# Examining a nanobody against L-fucose mutarotase

The target is L-fucose mutarotase from Actinomycetes, possibly a single domain of it: MLLGIDPLLTGELLSALDAMGHSDGICVADAHFPAARLGRRVLDLPGAGTPAVVRAVRSVLPLDDTDPLDLMQPADDGRLPVQDELVTAARLDPAEARMVERHAFYDLAARCFVVVRTGETRTYGNAIVRKGVVPAAREGA

The starting binder is a nanobody of 114 residues: DVQLQESGGGLVQAGGSLRLSCAASGSLDGFNVVGWWRQAPGKEREFVARITSSRSILLADSVKGRFTISIDSAENTLALQMNRLKPEDTAVYYCFADLTRQYWGQGTQVTVSS

In silico complex, binder last:
């Protein structure tokens, strides 16, 4: 745990976030998600919900312009409360969240740089967050 | 911390134009996204427009074709050109900037009379 860093940002998670390139995804997965089967690199945060992890990630990660946030489309086409929490945690307008069909979401998650397996028990609590370019003025002016 | 200050608000007749400006104490190019939200009396704050560090622009459907967002890097100002104003555009307009957290201006009042 570090001063000024969200406690959920472990050394392993910080290392993964720093190593991600432009447009690379981090999948923040609920407890139902097949993270072990799909993820090339899996990190465990079993005590956290997905909105808390997304909020923590967003405190250090700039977002991609094109598809900053993907959410898994529920079976009944509605947006669930956990998904509203994910949009808020990402500090996005709801229109900037892309709803992705379940199997397409699996394919996108398999291509993510890292999958974080959480303790989120609400279904459809999954998100893919994509890294943007760190602004030039921030990188050393 | 970064300070944002809006200017250019005022009273205008329907069909008229206004140009809002937002000055920042730090470089606007140092944020992932900058933009505008507005809040009408008795309503929640609503999105208007944003421009990213790579200059990707998004406008709310209600203002598309009427409003234009731009950054003047030389003046370090964010602008919102508002044309064909309607009474429904009456609101306090807030400049925002976001990187690791959001910063907000204090707002400038825009009033469109019918």
């Amino acid at each position: 745990m570090l001063l000024g860093i969200d406690p959920l940002l472990t050394g392993e998670l910080l290392s993964a976030l720093d190593a991600m390139g432009h447009s690379d995804g981090i999948c923040v997965a609920d407890a139902h998600f097949p993270a072990a089967r799909l993820g090339r690199r899996v990190l465990d945060l079993p005590g956290a919900g997905t909105p808390a992890v997304v909020r923590a990630v967003r405190s250090v990660l700039p977002l991609d312009d094109t598809d900053p946030l993907d959410l898994m489309q529920p079976a009944d086409d509605g947006r669930l409360p956990v998904q509203d929490e994910l949009v808020t945690a990402a500090r996005l307008d709801p229109a900037e969240a892309r709803m992705v069909e379940r199997h397409a979401f699996y394919d996108l998650a398999a291509r993510c740089f890292v999958v974080v397996r959480t303790g989120e028990t609400r279904t459809y609590g999954n998100a893919i967050v994509r890294k943007g370019v760190v602004p030039a003025a921030r990188e050393g002016a | 911390d970064v300070q944002l200050q809006e200017s250019g608000g005022g009273l205008v007749q329907a069909g008229g134009s206004l140009r809002l400006s937002c000055a920042a104490s730090g470089s606007l190019d140092g944020f992932n996204v900058v933009g505008w939200w507005r809040q009408a009396p008795g309503k929640e704050r609503e999105f208007v427009a944003r421009i990213t560090s790579s200059r990707s622009i998004l406008l709310a459907d209600s203002v598309k074709g009427r409003f234009t967002i731009s950054i003047d890097s030389a003046e370090n100002t964010l602008a919102l050109q508002m044309n064909r104003l309607k009474p429904e555009d009456t609101a306090v307009y807030y400049c925002f900037a976001d990187l690791t957290r959001q910063y907000w201006g204090q707002g400038t009042q825009v009033t469109v009379s019918s």

Residues are numbered sequentially along each chain, not by an antibody convention. All structures and effects here are predictions, with no measured binding data behind them.

The site on the target includes the helix residues Arg58, Ser59, Ala95 and Glu96, and loop stretches around Pro62 to Asp65, Arg91 to Asp93 and Val133 to Gly140. It presents acidic and basic side chains alongside nonpolar ones. Each variant is compared with the working design, the best so far, which at first is the starting nanobody.

## 1. Tryptophan in place of Leu99

The binder's Leu99, in CDR3, rests against the target's Pro135, and its backbone hydrogen-bonds to the target's Arg91. Would tryptophan here make the binder hold the target any differently?

Yes, it is predicted to bind more weakly, so leucine stays. The variant has no reliable pose from which to read contacts. Rings often stack well on proline, but this one may be too bulky for the space.

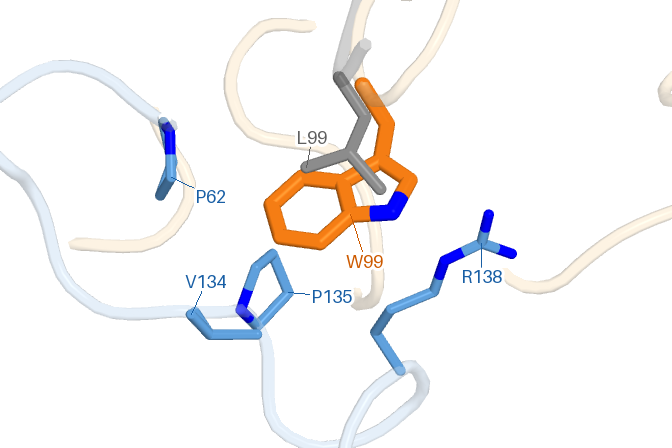
Tryptophan in place of Leu99, laid onto the earlier pose near Pro62, Val134, Pro135 and Arg138, with the old side chain gray, the new one orange and target residues blue. Each close-up shows one of several predicted models, with close polar atoms joined by dashes; the text counts only contacts that most of the models share.

## 2. Tyrosine in place of Leu99

Tyrosine offers a smaller ring and a hydroxyl at the same spot beside the target's Pro135. If the binder carried it, would binding get stronger?

No, it is expected to weaken, and leucine is kept. The placement is again uncertain. With both aromatics faring worse, this position probably suits a compact aliphatic side chain better than a rigid ring.

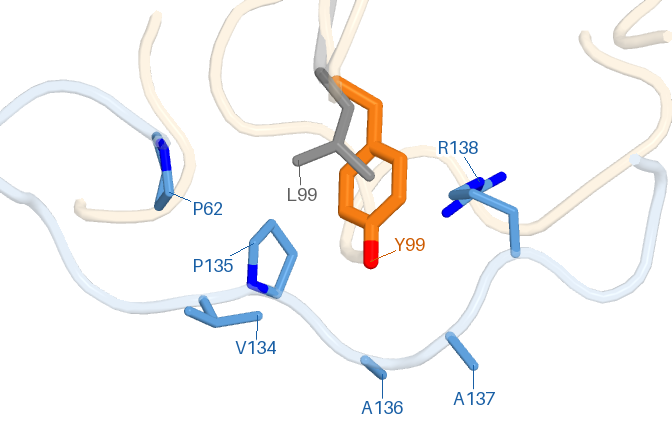
Tyrosine in place of Leu99, with the target's Pro62 and Val134 to Arg138.

## 3. Lysine in place of Arg101

The binder's Arg101, also in CDR3, only grazes the target's Arg91. Which way does binding move with lysine there?

Nowhere; the prediction stays about flat, and the working design is unchanged. No dependable pose emerges, but a residue so lightly involved plausibly has little to gain or lose.

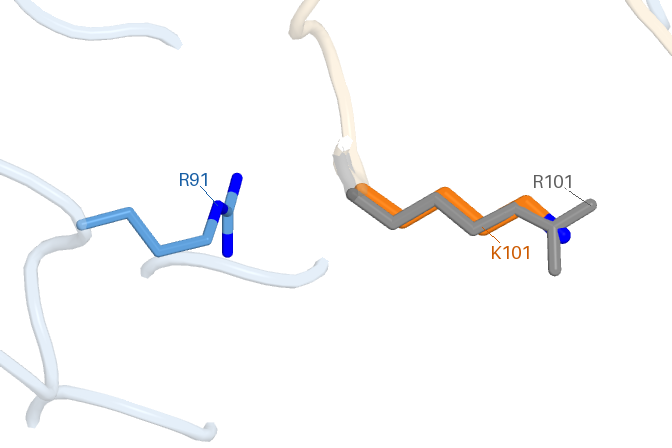
Lysine in place of Arg101, with the target's Arg91.

## 4. Isoleucine in place of Ser54

In the binder's CDR2, Ser54 hydrogen-bonds to the target's Asp65. Does isoleucine here help, hurt or make no difference?

It hurts predicted binding and is dropped. How the variant sits is unclear. Isoleucine has no hydroxyl to offer, and a greasy side chain is likely a poor neighbour for a carboxylate.

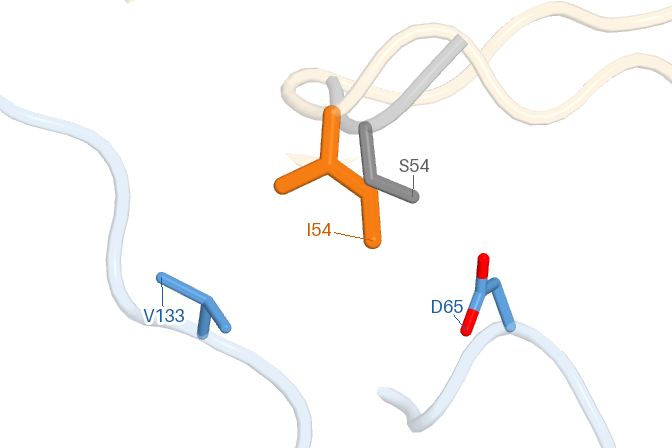
Isoleucine in place of Ser54, with the target's Asp65 and Val133.

## 5. Glutamate in place of Asp98

The binder's Asp98, in CDR3, forms salt bridges with the target's Arg58 and Arg91 and lies against the latter. Does glutamate, with the same charge and a longer reach, favour binding or disfavour it?

The prediction disfavours it, so aspartate remains. There is no trustworthy pose, but charge alone seems insufficient: the extra methylene may carry the carboxylate past the point where it meets both arginines.

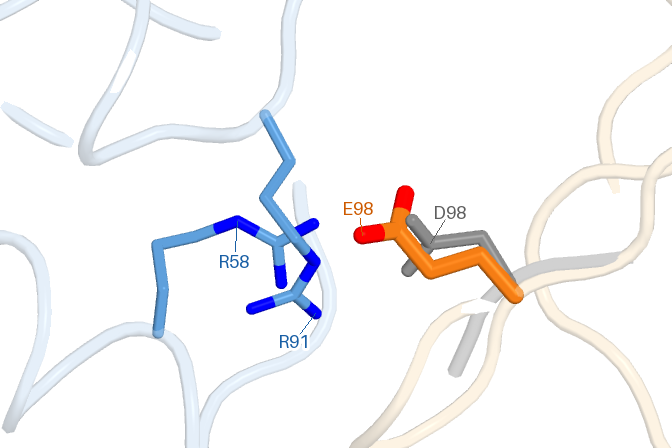
Glutamate in place of Asp98, laid onto the earlier pose beside the target's Arg58 and Arg91.

## 6. Aspartate in place of Asn32

In CDR1, the binder's Asn32 touches the target's Pro62 and hydrogen-bonds to the backbone of its Leu63. Does the similarly shaped aspartate reduce affinity?

Yes, predicted affinity falls, and asparagine is retained. The variant's position is unresolved. Asparagine's amide can donate a hydrogen bond to a backbone carbonyl and aspartate cannot, which may be the loss here. The target's nearby Asp64 and Asp65 might also repel the added charge.

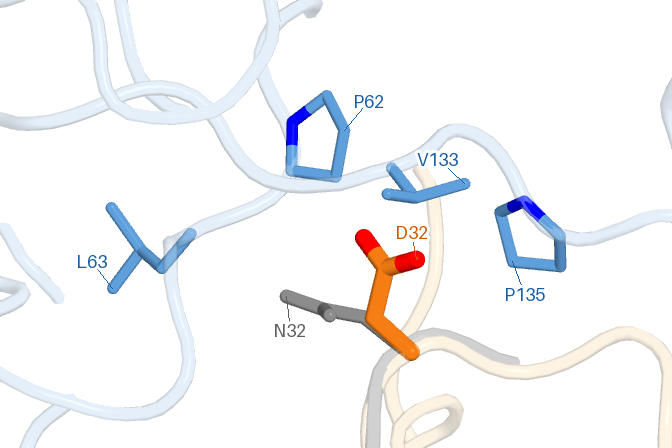
Aspartate in place of Asn32, laid onto the earlier pose near the target's Pro62, Leu63, Val133 and Pro135.

## 7. Phenylalanine in place of Asp98

Return to the binder's Asp98 and its salt bridges to the target's Arg58 and Arg91. An aromatic ring can also attract arginine, so would phenylalanine change how well the binder holds?

Yes, the modelled binding is weaker, and the replacement is set aside. No firm pose is found. Whatever the ring offers probably cannot repay the loss of a short, well-placed carboxylate.

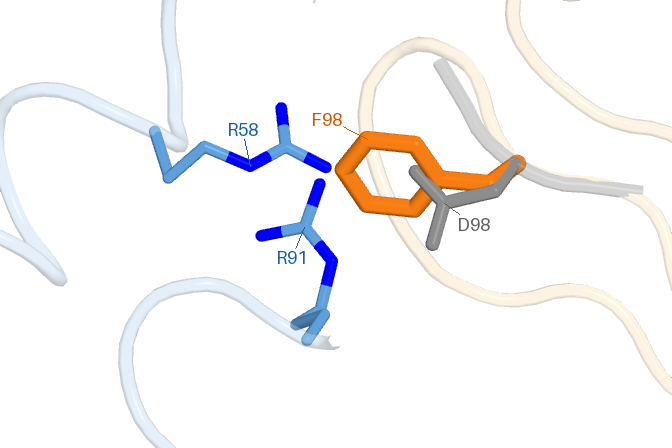
Phenylalanine in place of Asp98, laid onto the earlier pose with the target's Arg58 and Arg91.

## 8. Tyrosine in place of Gln102

The binder's Gln102, in CDR3, leans against the target's Arg91. With tyrosine in its place, would binding get stronger?

No, it is predicted to weaken instead, so glutamine stays. Without a reliable pose the cause is open, though a rigid ring might crowd an arginine that also engages the binder's Asp98 and Leu99.

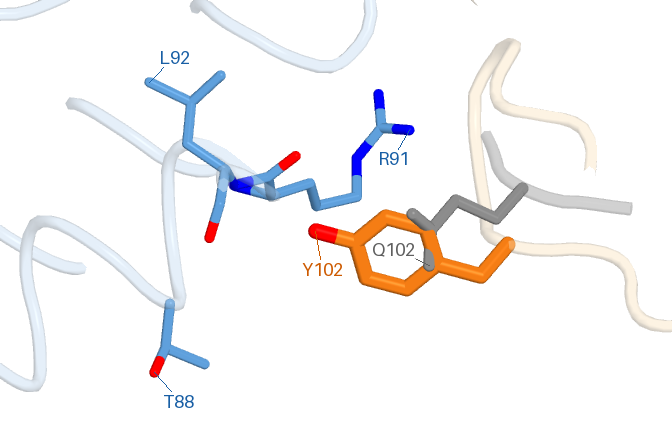
Tyrosine in place of Gln102, with the target's Thr88, Arg91 and Leu92.

## 9. Proline in place of Asp98

Proline would put a backbone-constraining ring where the binder's Asp98 pairs with the target's Arg58 and Arg91. In which direction does binding move?

Downward, by prediction, and aspartate is kept. The pose is uncertain, but proline cannot form salt bridges and may distort CDR3. Taken with glutamate and phenylalanine, this suggests that both the charge and the length of aspartate matter.

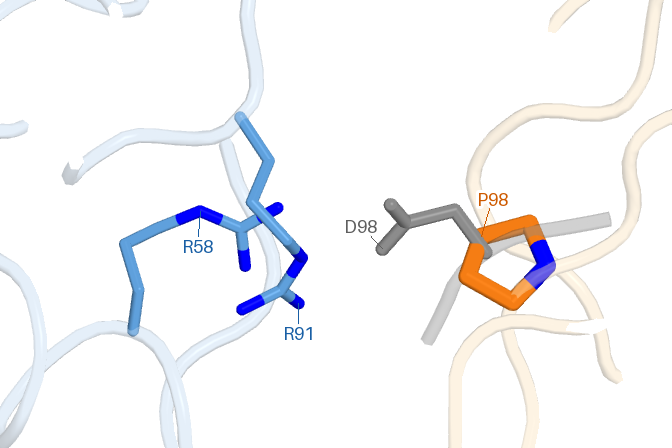
Proline in place of Asp98, laid onto the earlier pose next to the target's Arg58 and Arg91.

## 10. Aspartate in place of Ser54

Consider again the binder's Ser54, hydrogen-bonded to the target's Asp65. Is aspartate here helpful, harmful or neutral?

It is computed to be harmful and is not adopted. The variant cannot be placed with confidence, though facing carboxylates would be expected to repel. Like isoleucine, aspartate is larger than serine and lacks its hydroxyl, so a small donor seems to suit this spot.

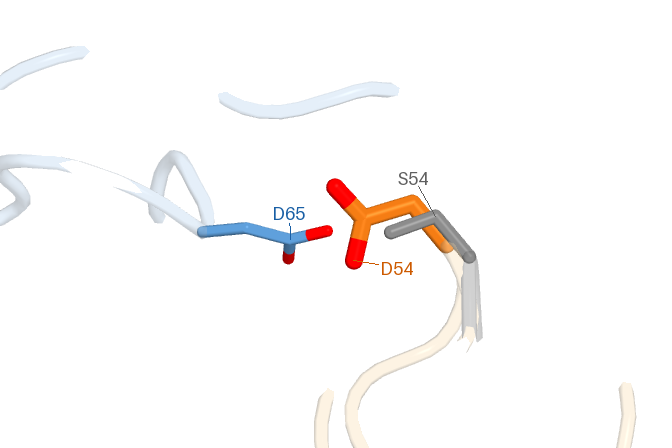
Aspartate in place of Ser54, laid onto the earlier pose by the target's Asp65.

## 11. Isoleucine in place of Arg50

The binder's Arg50, in CDR2, makes a salt bridge with the target's Glu96. Does isoleucine here favour binding or disfavour it?

It disfavours binding in the prediction, so arginine remains. The model settles on no clear pose. A short hydrocarbon side chain would presumably leave Glu96 without its charged partner.

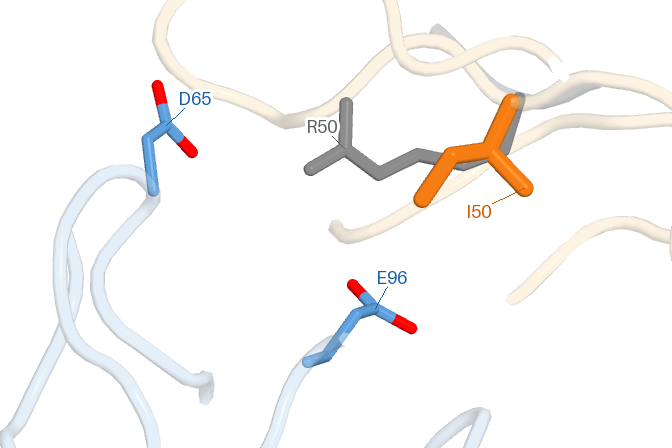
Isoleucine in place of Arg50, laid onto the earlier pose with the target's Asp65 and Glu96.

## 12. Phenylalanine in place of Arg50

Phenylalanine would fill more of the space that the binder's Arg50 occupies as it reaches the target's Glu96. Does it reduce affinity?

Yes, the expected affinity drops, and the working design keeps arginine. This pose is doubtful too. Since both nonpolar replacements fare worse, the positive charge probably counts for more than bulk.

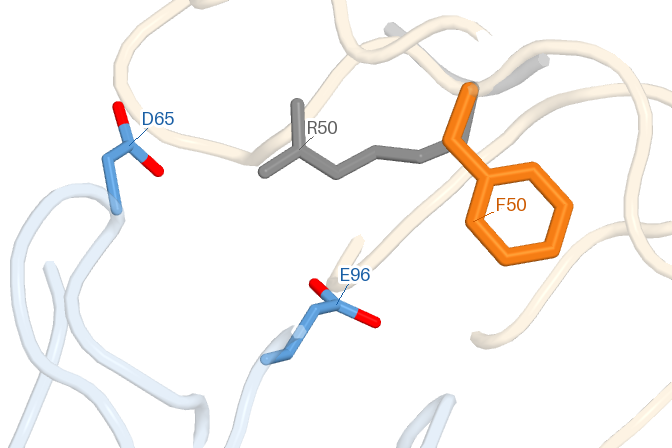
Phenylalanine in place of Arg50, laid onto the earlier pose with the target's Asp65 and Glu96.

## 13. Asparagine in place of Ser53

The binder's Ser53, in CDR2, has no consistent contact with the target. Would asparagine make any difference to binding?

Yes, the variant is predicted to bind more strongly and becomes the working design. Asn53 hydrogen-bonds to the backbone of the target's Val133. Its longer side chain likely spans a gap that serine could not, adding a bond without giving one up.

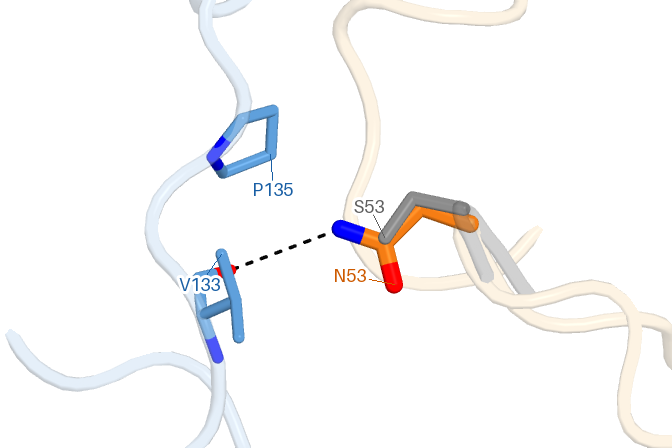
Asparagine in place of Ser53, with the target's Val133 and Pro135.

## 14. Lysine in place of Leu58

The binder's Leu58, in CDR2, lies against the target's Glu96. If the working design carried lysine there, would binding get stronger?

Yes, it strengthens in the prediction, and Lys58 is carried forward with Asn53. The lysine still lies against Glu96 with no salt bridge evident, so the contacts alone do not explain the gain. A positive charge near the target's Glu96 and Asp93 may simply be more welcome than a hydrocarbon.

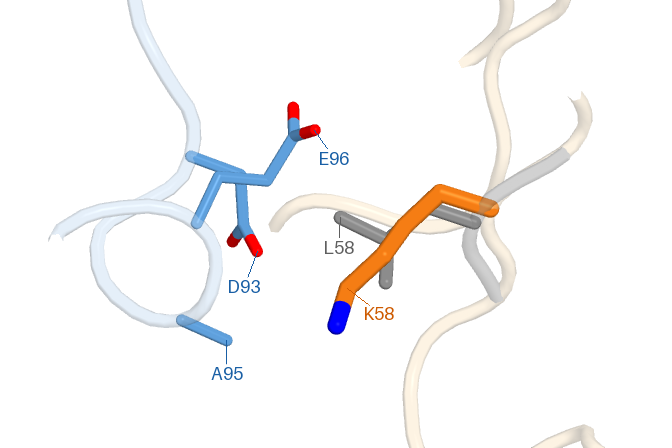
Lysine in place of Leu58, with the target's Asp93, Ala95 and Glu96.

## 15. Arginine in place of Val33

In CDR1, the binder's Val33 makes no lasting contact with the target. Which way does binding move with arginine?

Upward, and by a large predicted margin, so Arg33 joins the working design. It presses against the target's Leu63, hydrogen-bonds to the backbone of Asp64 and forms a salt bridge with Glu96. Elsewhere, the binder's Asn53 now also touches the target's Pro135.

Arginine probably succeeds because all of it is useful here. Its length reaches a surface that valine misses, its stem can make nonpolar contact, and its charged tip can serve a backbone carbonyl and a carboxylate together.

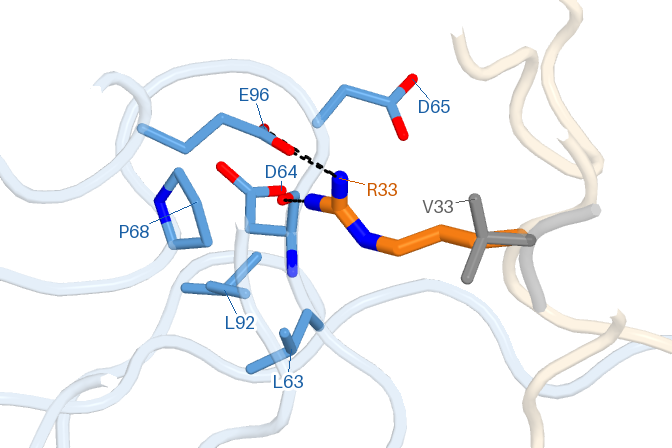
Arginine in place of Val33, with the target's Leu63, Asp64, Asp65, Pro68, Leu92 and Glu96.

## 16. Glycine in place of Ser56

The binder's Ser56, in CDR2, sits against the target's Asp65. Does glycine help, hurt or make no difference?

It is about neutral in the prediction, so serine stays. The backbone of Gly56 hydrogen-bonds to Asp65, and the binder's Arg50 gains a hydrogen bond to the backbone of that same target residue. These gains may be offset by the lost side-chain contact or a looser loop.

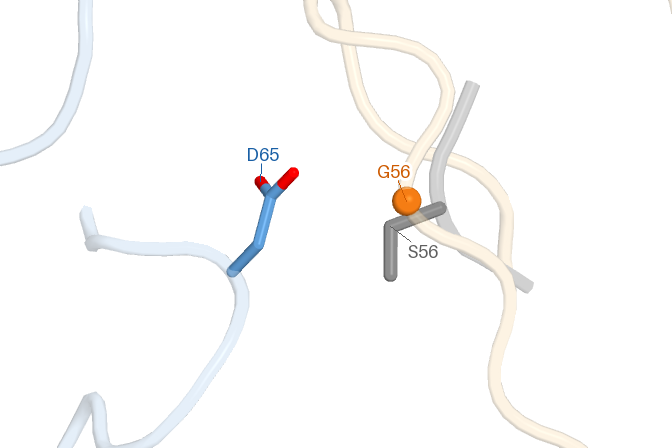
Glycine in place of Ser56, with the target's Asp65.

## 17. Threonine in place of Arg101

The binder's Arg101 still only brushes the target's Arg91. Does the short, uncharged threonine favour binding or disfavour it?

Neither, the prediction suggests, and arginine is retained. Thr101 is just as marginal a neighbour to Arg91. The binder's Arg50 again gains a hydrogen bond to the backbone of the target's Asp65, without evident benefit. As lysine was also neutral earlier, position 101 appears to contribute little.

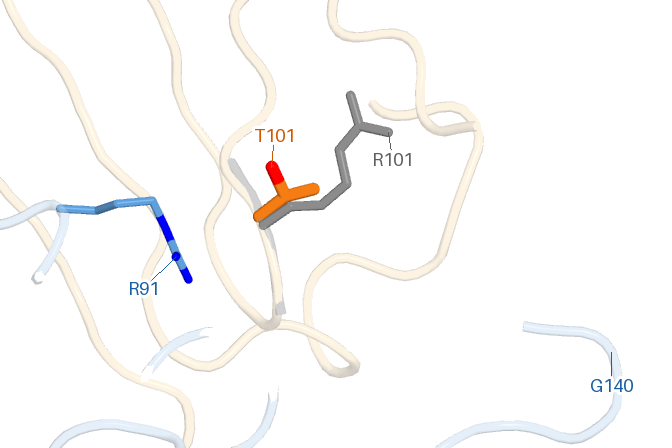
Threonine in place of Arg101, with the target's Arg91 and Gly140.

## The resulting design

The best design overall is variant 15, carrying Arg33, Asn53 and Lys58. It is predicted to bind far better than the starting nanobody, and its interface is modelled with confidence.

Its sequence is: DVQLQESGGGLVQAGGSLRLSCAASGSLDGFNRVGWWRQAPGKEREFVARITNSRSIKLADSVKGRFTISIDSAENTLALQMNRLKPEDTAVYYCFADLTRQYWGQGTQVTVSS

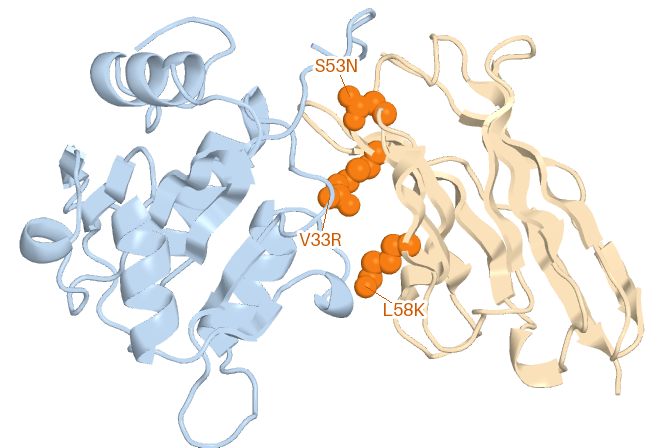
The final complex, with the target pale blue, the binder pale orange and the side chains that differ from the start as orange spheres.

## What does this target want from a binder?

The predictions favour positive charge facing the target's Glu96, supplied by the binder's Arg33, Arg50 and Lys58, with Arg33 bringing the largest gain. Opposite the target's Arg58 and Arg91, they favour the short acid Asp98. They also favour asparagines at binder positions 32 and 53, bonding to the target backbone at Leu63 and Val133, and leucine at binder position 99, against the target's Pro135 and Arg138.

Near the target's Asp65, small residues suit the binder's CDR2. Thr52 hydrogen-bonds there, and position 56 accepts serine or glycine. Serine is preferred among those tried at 54, although its hydrogen bond is not seen in the final model. The binder's framework residues Trp37 and Phe47 meet the target's Asp93, and its Thr100 meets the target's Ser59, but these remain untested. Binder position 101 looks tolerant.

On the binder, the predictions argue against aromatic rings at 99 or 102, nonpolar residues at 50 or 54, aspartate at 32 or 54, and trading away Asp98, even for glutamate.